Engineer: A helix-borne tyrosine stands out at this site, among alanines and leucines. The target is a putative signal transducing protein from Alphaproteobacteria: MEELLRTNDVVALGYMSGLLDQAGILNMVADNQVSAIEGSIGAFPRRLMVAGDALAAARALLADAGMGEYLPELPD

The starting nanobody, numbered sequentially, is our first reference: QVQLQESGGGLVQAGGSLRLSCAASGRTFNIVAMGWYRQAPGKERELVATIFKSGVTYYADSVRGRFTIARDNAKNTVYLQMNSLNPEDTAVYYCNAVEVNPPRFSFYSYWGQGTQVTVSS

A model of the two together, with the target as the first chain:
């Protein structure tokens, strides 16, 4: 499993994960628990994970679905 | 509403080829993915191949290199070229289309009626 994106936007995260499910792309949401004392505001970003061979497909699907703003930029 | 019509299934001997077609009609503007799933008796439905609006394709490992999904640019039709078929490919093949509504953070899947593919040894 490799990281597709990170976000604190739980509504968008659920939508993107569900959309990947509908397209047959295996995915999971992982928490990054760096600190247990942080308050609810500024909560840890969640990671949307996919298989490494599905990264390109997942990016294309989410971009086509209007979720491009959540995708990390690719190198040059 | 979106309607999906499959065709092209049938009986073929192992090592043979078939080409499936799926035509989409109706309100298709927001379709972002079309593809094929299959279900063999006693097994769960599994992804075979998907083609996205951008043209990117994605295949299950079991069919990679043998199957090719393509889209006809002039219409909302996708094709699945199935080569080097073996008996384990025997299943009902279902066309699938995914519609999105990004402002409402919603999506919906449409399914065809299915077409039988039988590969004899």
């Amino acid at each position: 499993m490799e990281e597709l994106l990170r976000t604190n936007d739980v509504v968008a995260l659920g939508y993107m994960s569900g959309l990947l499910d509908q397209a047959g792309i295996l995915n999971m949401v992982a928490d990054n628990q760096v600190s247990a004392i942080e308050g609810s505001i500024g909560a840890f970003p969640r990671r949307l994970m996919v298989a490494g061979d599905a990264l390109a497909a997942a990016r294309a699907l989410l971009a086509d679905a209007g979720m491009g703003e959540y995708l990390p930029e690719l190198p040059d | 509403q979106v309607q999906l019509q499959e065709s092209g299934g049938g009986l073929v001997q192992a090592g043979g080829s078939l080409r499936l077609s799926c035509a989409a009609s109706g309100r298709t503007f927001n379709i972002v993915a079309m593809g094929w799933y299959r279900q063999a008796p006693g097994k769960e439905r599994e992804l075979v191949a998907t083609i996205f609006k951008s043209g990117v394709t994605y295949y299950a490992d079991s069919v990679r290199g043998r199957f090719t999904i393509a889209r006809d640019n002039a219409k909302n039709t996708v094709y699945l070229q199935m080569n080097s078929l073996n008996p384990e490919d025997t299943a009902v093949y279902y066309c699938n289309a995914v519609e999105v509504n990004p402002p409402r953070f919603s999506f919906y899947s449409y399914w065809g009626q299915g077409t039988q593919v039988t590969v004899s040894s």

Analyst: All structures and substitution effects here are computed, not measured. Substitutions are in the binder; the residues they contact, like that tyrosine, Y15, are the target's.

Engineer: Does binding improve with S to R at position 54, Y to E at 58 and F to G at 107? S54's backbone hydrogen-bonds to D64, Y58 rests on I25, A54 and A57, and F107 covers Y15, G18, L19 and Q22.

Analyst: Predicted binding worsens greatly, with no reliable pose. Losing two aromatic rings probably leaves nonpolar surface uncovered.

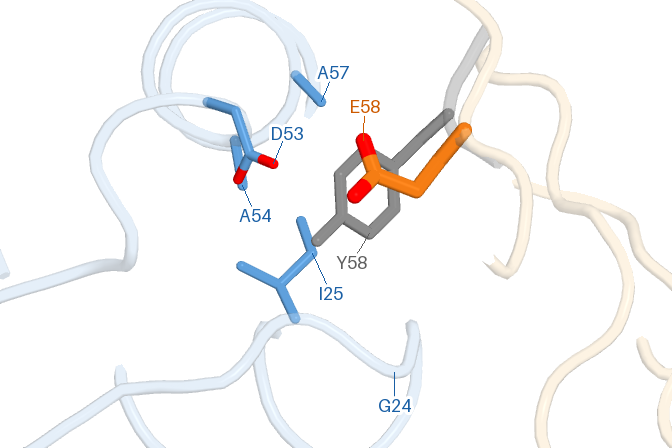
Y to E at 58 near I25 and A57, with the old side chain gray, the new orange and target residues blue. Throughout, dashed lines are the polar contacts of just the one model drawn; a bond that most other predictions lack is treated as absent in the text.

Engineer: How does recognition respond to F to H at 52 and V to K at 98? F52 contacts A57 and L61; V98 meets Q22.

Analyst: Predicted recognition suffers, and placement is uncertain. Both sites may disfavor polar replacements.

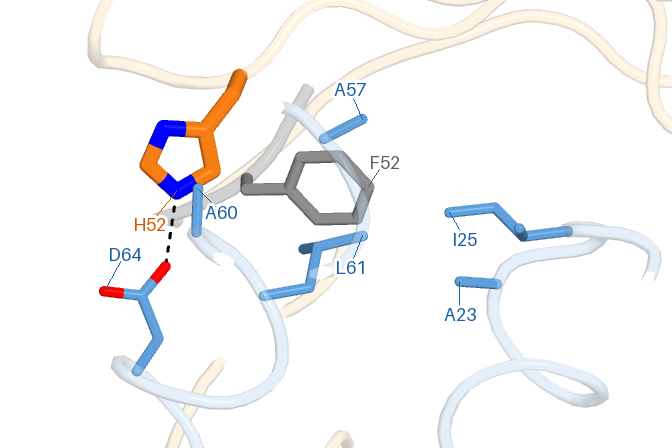
F to H at 52 near A57 and L61.

Engineer: Is Y to Q at 58 with N to Q at 101 an upgrade or a downgrade? Y58 lies against I25, A54 and A57; N101 grazes Y15.

Analyst: A predicted upgrade, and the new reference. Q58 hydrogen-bonds to the backbone of A23 and G24, replacing bonds from binder Y37 and T50, while Q101 makes no lasting contact. Binder N30 gains a bond to D64, and R104 a salt bridge to E69. Q58's amide plausibly suits the exposed backbone, though neither substitution is isolated.

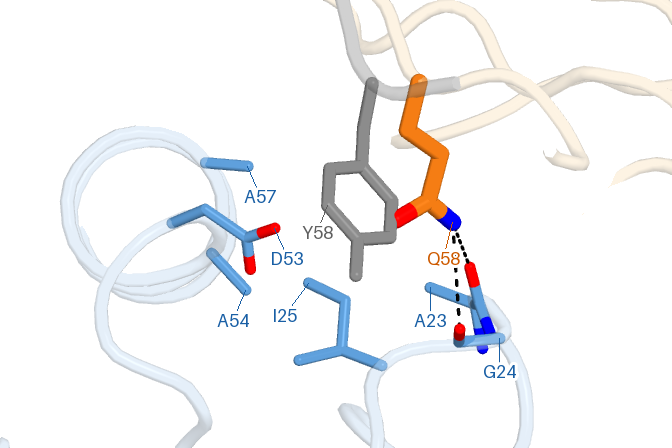
Y to Q at 58 near A23, G24 and I25.

Engineer: What happens with A to K at 33, K to R at 53 and F to V at 107? A33 brushes A23, K53 leans on D64, and F107 spans Y15 to Q22.

Analyst: Modelled binding deteriorates sharply, without a dependable pose. Burying lysine or losing the ring could be responsible.

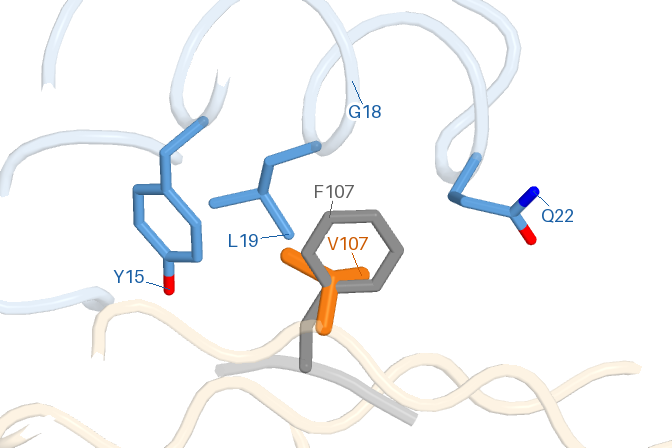
F to V at 107 near Y15 and L19, overlaid on the earlier pose.

Engineer: Would binding suffer with N to Y at 96, V to F at 100 and S to K at 109? N96 skims Q22, V100 contacts L19 and A65, and S109 hydrogen-bonds to Q22.

Analyst: Yes, heavily, in the prediction. No clear pose emerges; three larger side chains may crowd the helices.

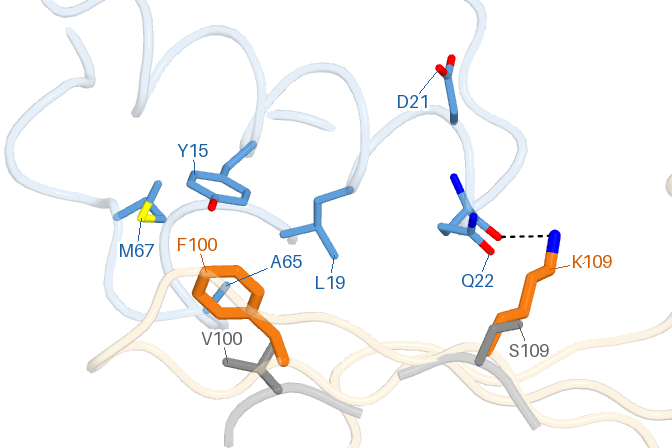
V to F at 100 and S to K at 109 near L19 and Q22.

Engineer: Do F to L at 105 and F to A at 107 help or hurt? F105 covers V11, A12, Y15 and M67; F107 shares Y15.

Analyst: They hurt predicted binding. L105 keeps Y15 and M67, and A107 only Y15, suggesting that the rings supply useful breadth.

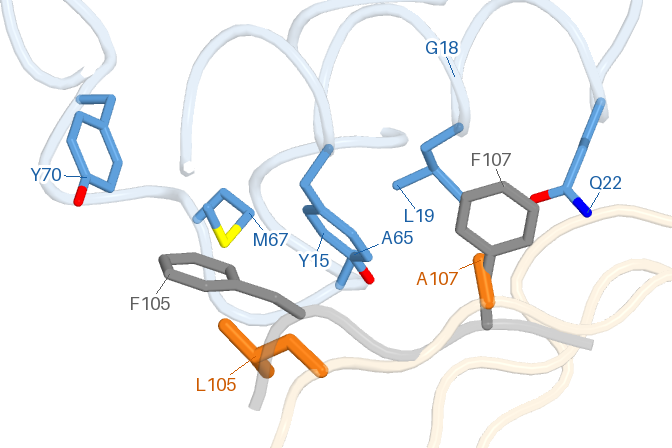
F to L at 105 and F to A at 107 around Y15.

Engineer: How does recognition fare with F to W at 52, N to R at 96 and F to H at 107? F52 now touches A23, I25, A57 and L61, N96 skims Q22, and F107 lies along Y15's helix.

Analyst: Predicted recognition suffers badly, with no trustworthy pose. Tryptophan may be oversized, or histidine too polar beside L19.

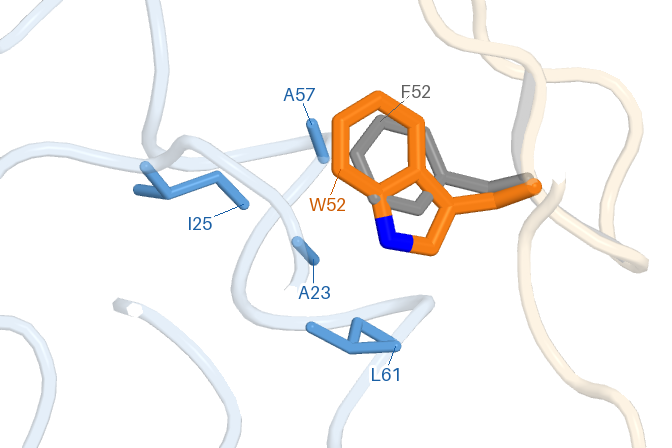
F to W at 52 near I25 and L61, overlaid on the earlier pose.

Engineer: Is N to L at 30, T to W at 50 and F to V at 52 a step up or down? N30 bonds to D64's backbone, T50 grazes A23, and F52 fills the patch around L61.

Analyst: A large predicted step down. L30 loses contact, W50 reaches A23 and L61, and V52 meets A60 and L61. Binder Q58 loses G24 and R104 loses E69, so tryptophan may shift the fit despite new hydrogen bonds elsewhere.

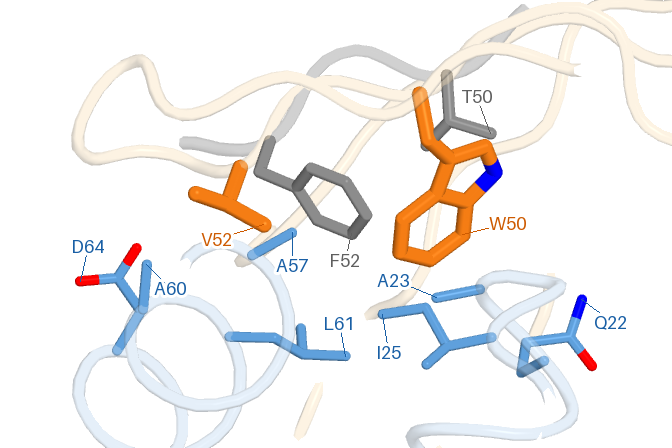
F to V at 52 and T to W at 50 near A23 and L61.

Engineer: What follows from V to A at 100 and S to N at 109? V100 sits on L19 and A65; S109 bonds to Q22.

Analyst: Computed binding falls steeply. Both replacements keep those partners, although binder N30 and R104 lose their polar links. The contacts don't readily explain so large a drop.

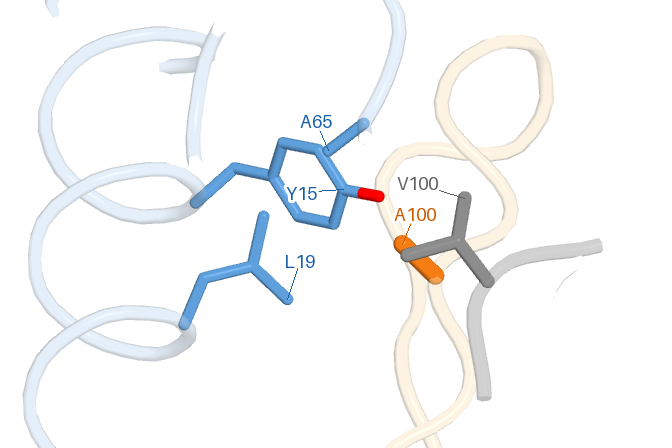
V to A at 100 near L19 and A65.

Engineer: Would S to H at 54, R to Y at 104 and F to V at 105 cost binding? S54 bonds to D64, R104 pairs with E69, and F105 covers the patch around Y15.

Analyst: Yes, a large predicted cost. H54 bonds to D64 and Y104 rests on A65 and G66, but V105 scarcely reaches Y15. Losing both ring and salt bridge probably matters.

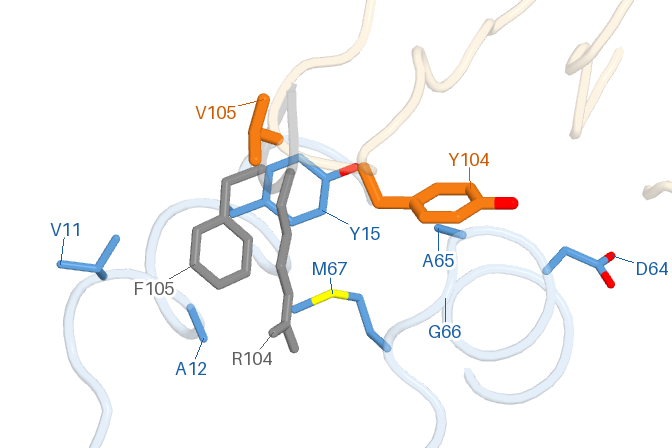
R to Y at 104 and F to V at 105 near Y15, A65 and G66.

Engineer: Is binding better or worse with N to T at 30, S to Y at 54 and S to R at 109? N30 and S54 bond to D64, S109 to Q22.

Analyst: Much worse, as modelled, with placement unresolved. Bulky replacements for the serines may not fit.

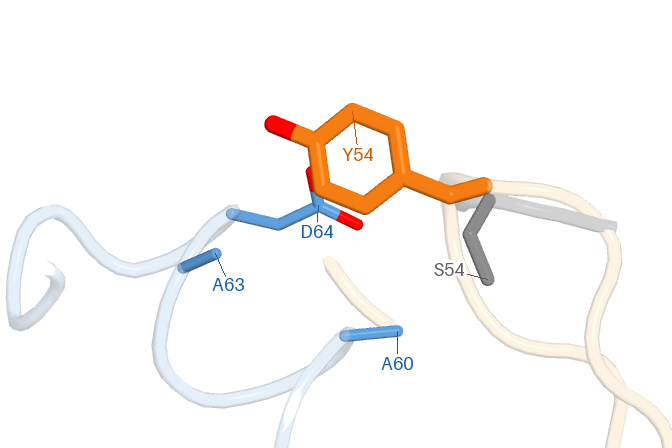
S to Y at 54 near D64, overlaid on the earlier pose.

Engineer: How is recognition affected by V to W at 100 and S to I at 106? V100 contacts L19 and A65; S106's backbone bonds to Y15.

Analyst: Predicted recognition drops sharply, with no credible pose. Tryptophan may overfill valine's niche.

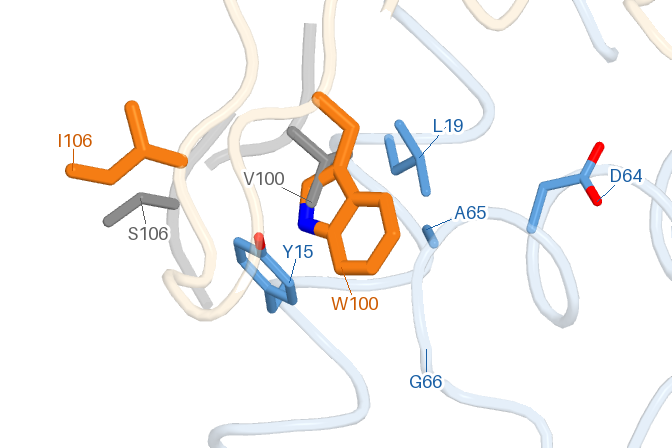
V to W at 100 and S to I at 106 near Y15, L19 and A65.

Engineer: Upgrade or downgrade: T to D at 50 with F to Y at 52? Both sit by A23, with F52 also against I25, A57 and L61.

Analyst: A major predicted downgrade, lacking a settled pose. This nonpolar patch probably accommodates a carboxylate or added hydroxyl poorly.

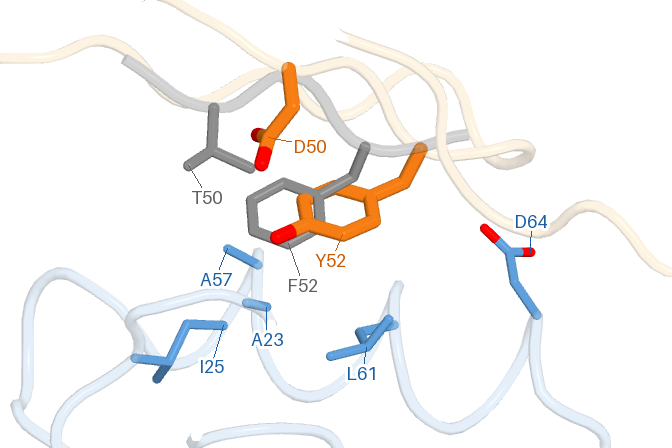
F to Y at 52 and T to D at 50 near A23 and L61.

Engineer: What happens with V to W at 56 and F to Q at 107? V56 touches A57; F107 covers Y15, G18, L19 and Q22.

Analyst: Expected binding deteriorates greatly, and the pose is uncertain. Glutamine likely cannot replace a flat ring over G18, and tryptophan may add crowding.

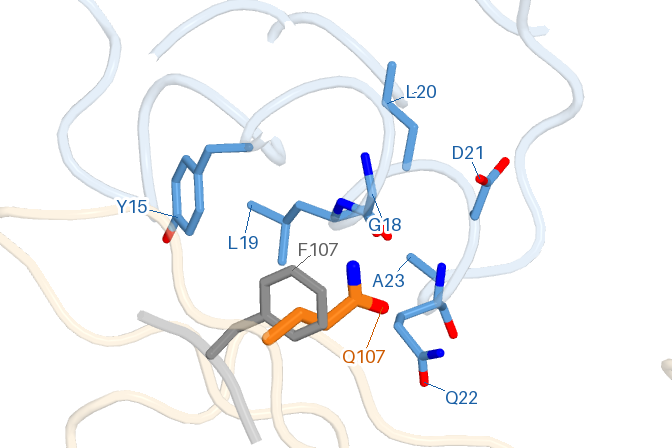
F to Q at 107 near Y15 and G18, overlaid on the earlier pose.

Engineer: Would binding suffer with V to Q at 98, V to Y at 100 and F to T at 107? V98 and F107 share Q22; V100 and F107 share L19.

Analyst: Yes, severely, by prediction, with no firm placement. Three added polar groups probably disrupt this hydrophobic cluster.

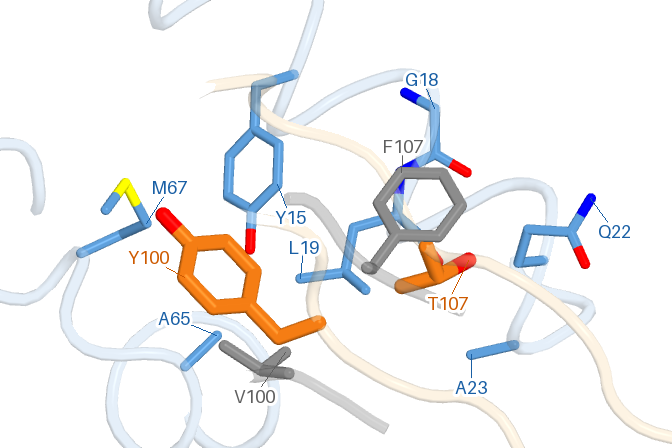
V to Y at 100 and F to T at 107 near L19 and Q22, overlaid on the earlier pose.

Engineer: Do A to I at 33, K to R at 53 and S to N at 106 help or hurt? A33 brushes A23, K53 rests on D64, and S106 bonds to Y15.

Analyst: They improve predicted binding, making this mutant the reference. I33 reaches Q22, A23 and L61, R53 forms a salt bridge and backbone bond with D64, and N106 only grazes Y15. Binder T50 regains its A23 bond, while N30 and V32 lose contacts. Fuller packing and charge pairing may both contribute. R53 also appeared in a much poorer mutant, so context matters.

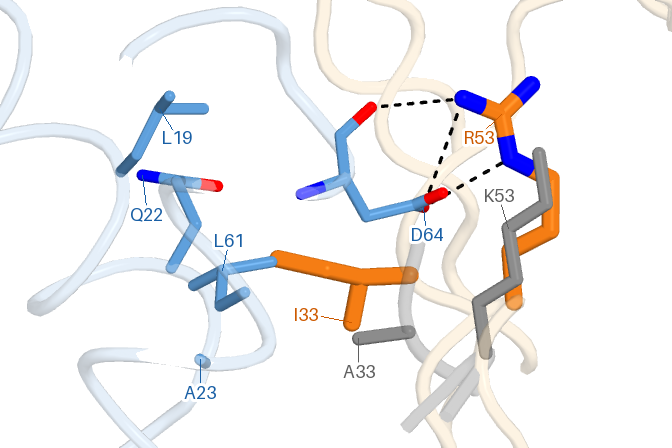
A to I at 33 and K to R at 53 near A23, L61 and D64.

Engineer: How does recognition change with V to A at 32, F to I at 52 and P to E at 103? V32 skims L61 and D64, F52 spans A23, I25, A57 and L61, and P103 has no stable partner.

Analyst: Predicted recognition improves, and all three are kept. I52 contacts A60 and L61, A32 grazes D64, and E103 stays free. Binder Q58 settles on I25 and P102 on A65, while S109 loses its Q22 bond. Isoleucine may fit better beside I33, but the contacts don't establish why.

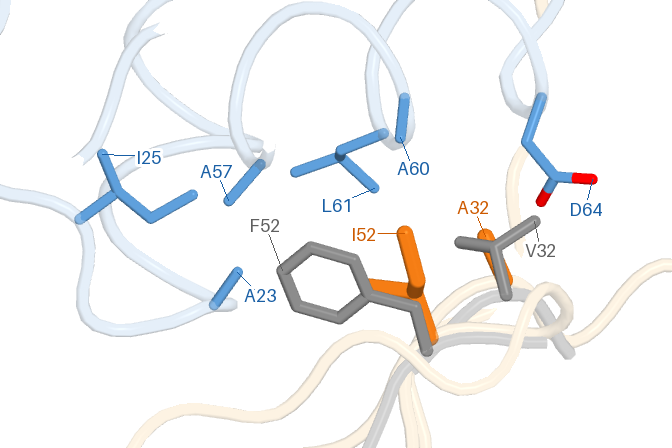
F to I at 52 and V to A at 32 near L61 and D64.

Engineer: Which design is best overall?

Analyst: That last mutant, predicted to be far better than the start, with a confidently modelled interface: QVQLQESGGGLVQAGGSLRLSCAASGRTFNIAIMGWYRQAPGKERELVATIIRSGVTQYADSVRGRFTIARDNAKNTVYLQMNSLNPEDTAVYYCNAVEVQPERFNFYSYWGQGTQVTVSS

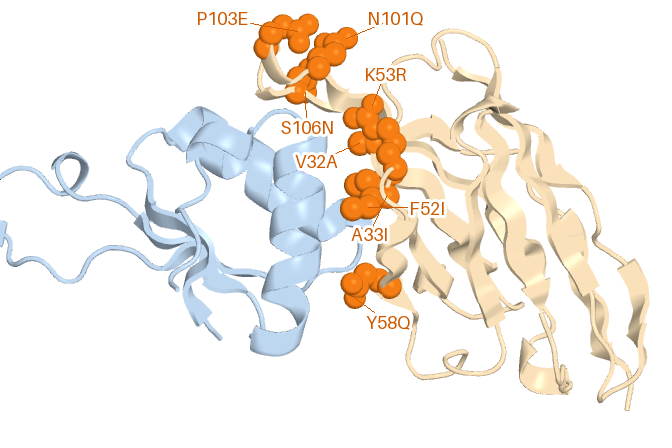
The final complex, with target pale blue, binder pale orange and changed side chains as orange spheres.

Engineer: What does this target want from a binder?

Analyst: The predictions favor binder phenylalanines at 105 and 107 around target Y15, and valines at 98 and 100 against Q22 and L19. Branched hydrophobic residues at 33, 52 and 56 suit the target's A23, A57, A60 and L61 surface. Threonine at 50 bonds to A23's backbone, glutamine at 58 lies on I25, and arginine at 53 pairs with D64.

They disfavor removing either ring, resizing V100, bulky residues at 54 or 109, and charges within the nonpolar patches. Because every mutant combines substitutions, each single-position preference remains an inference.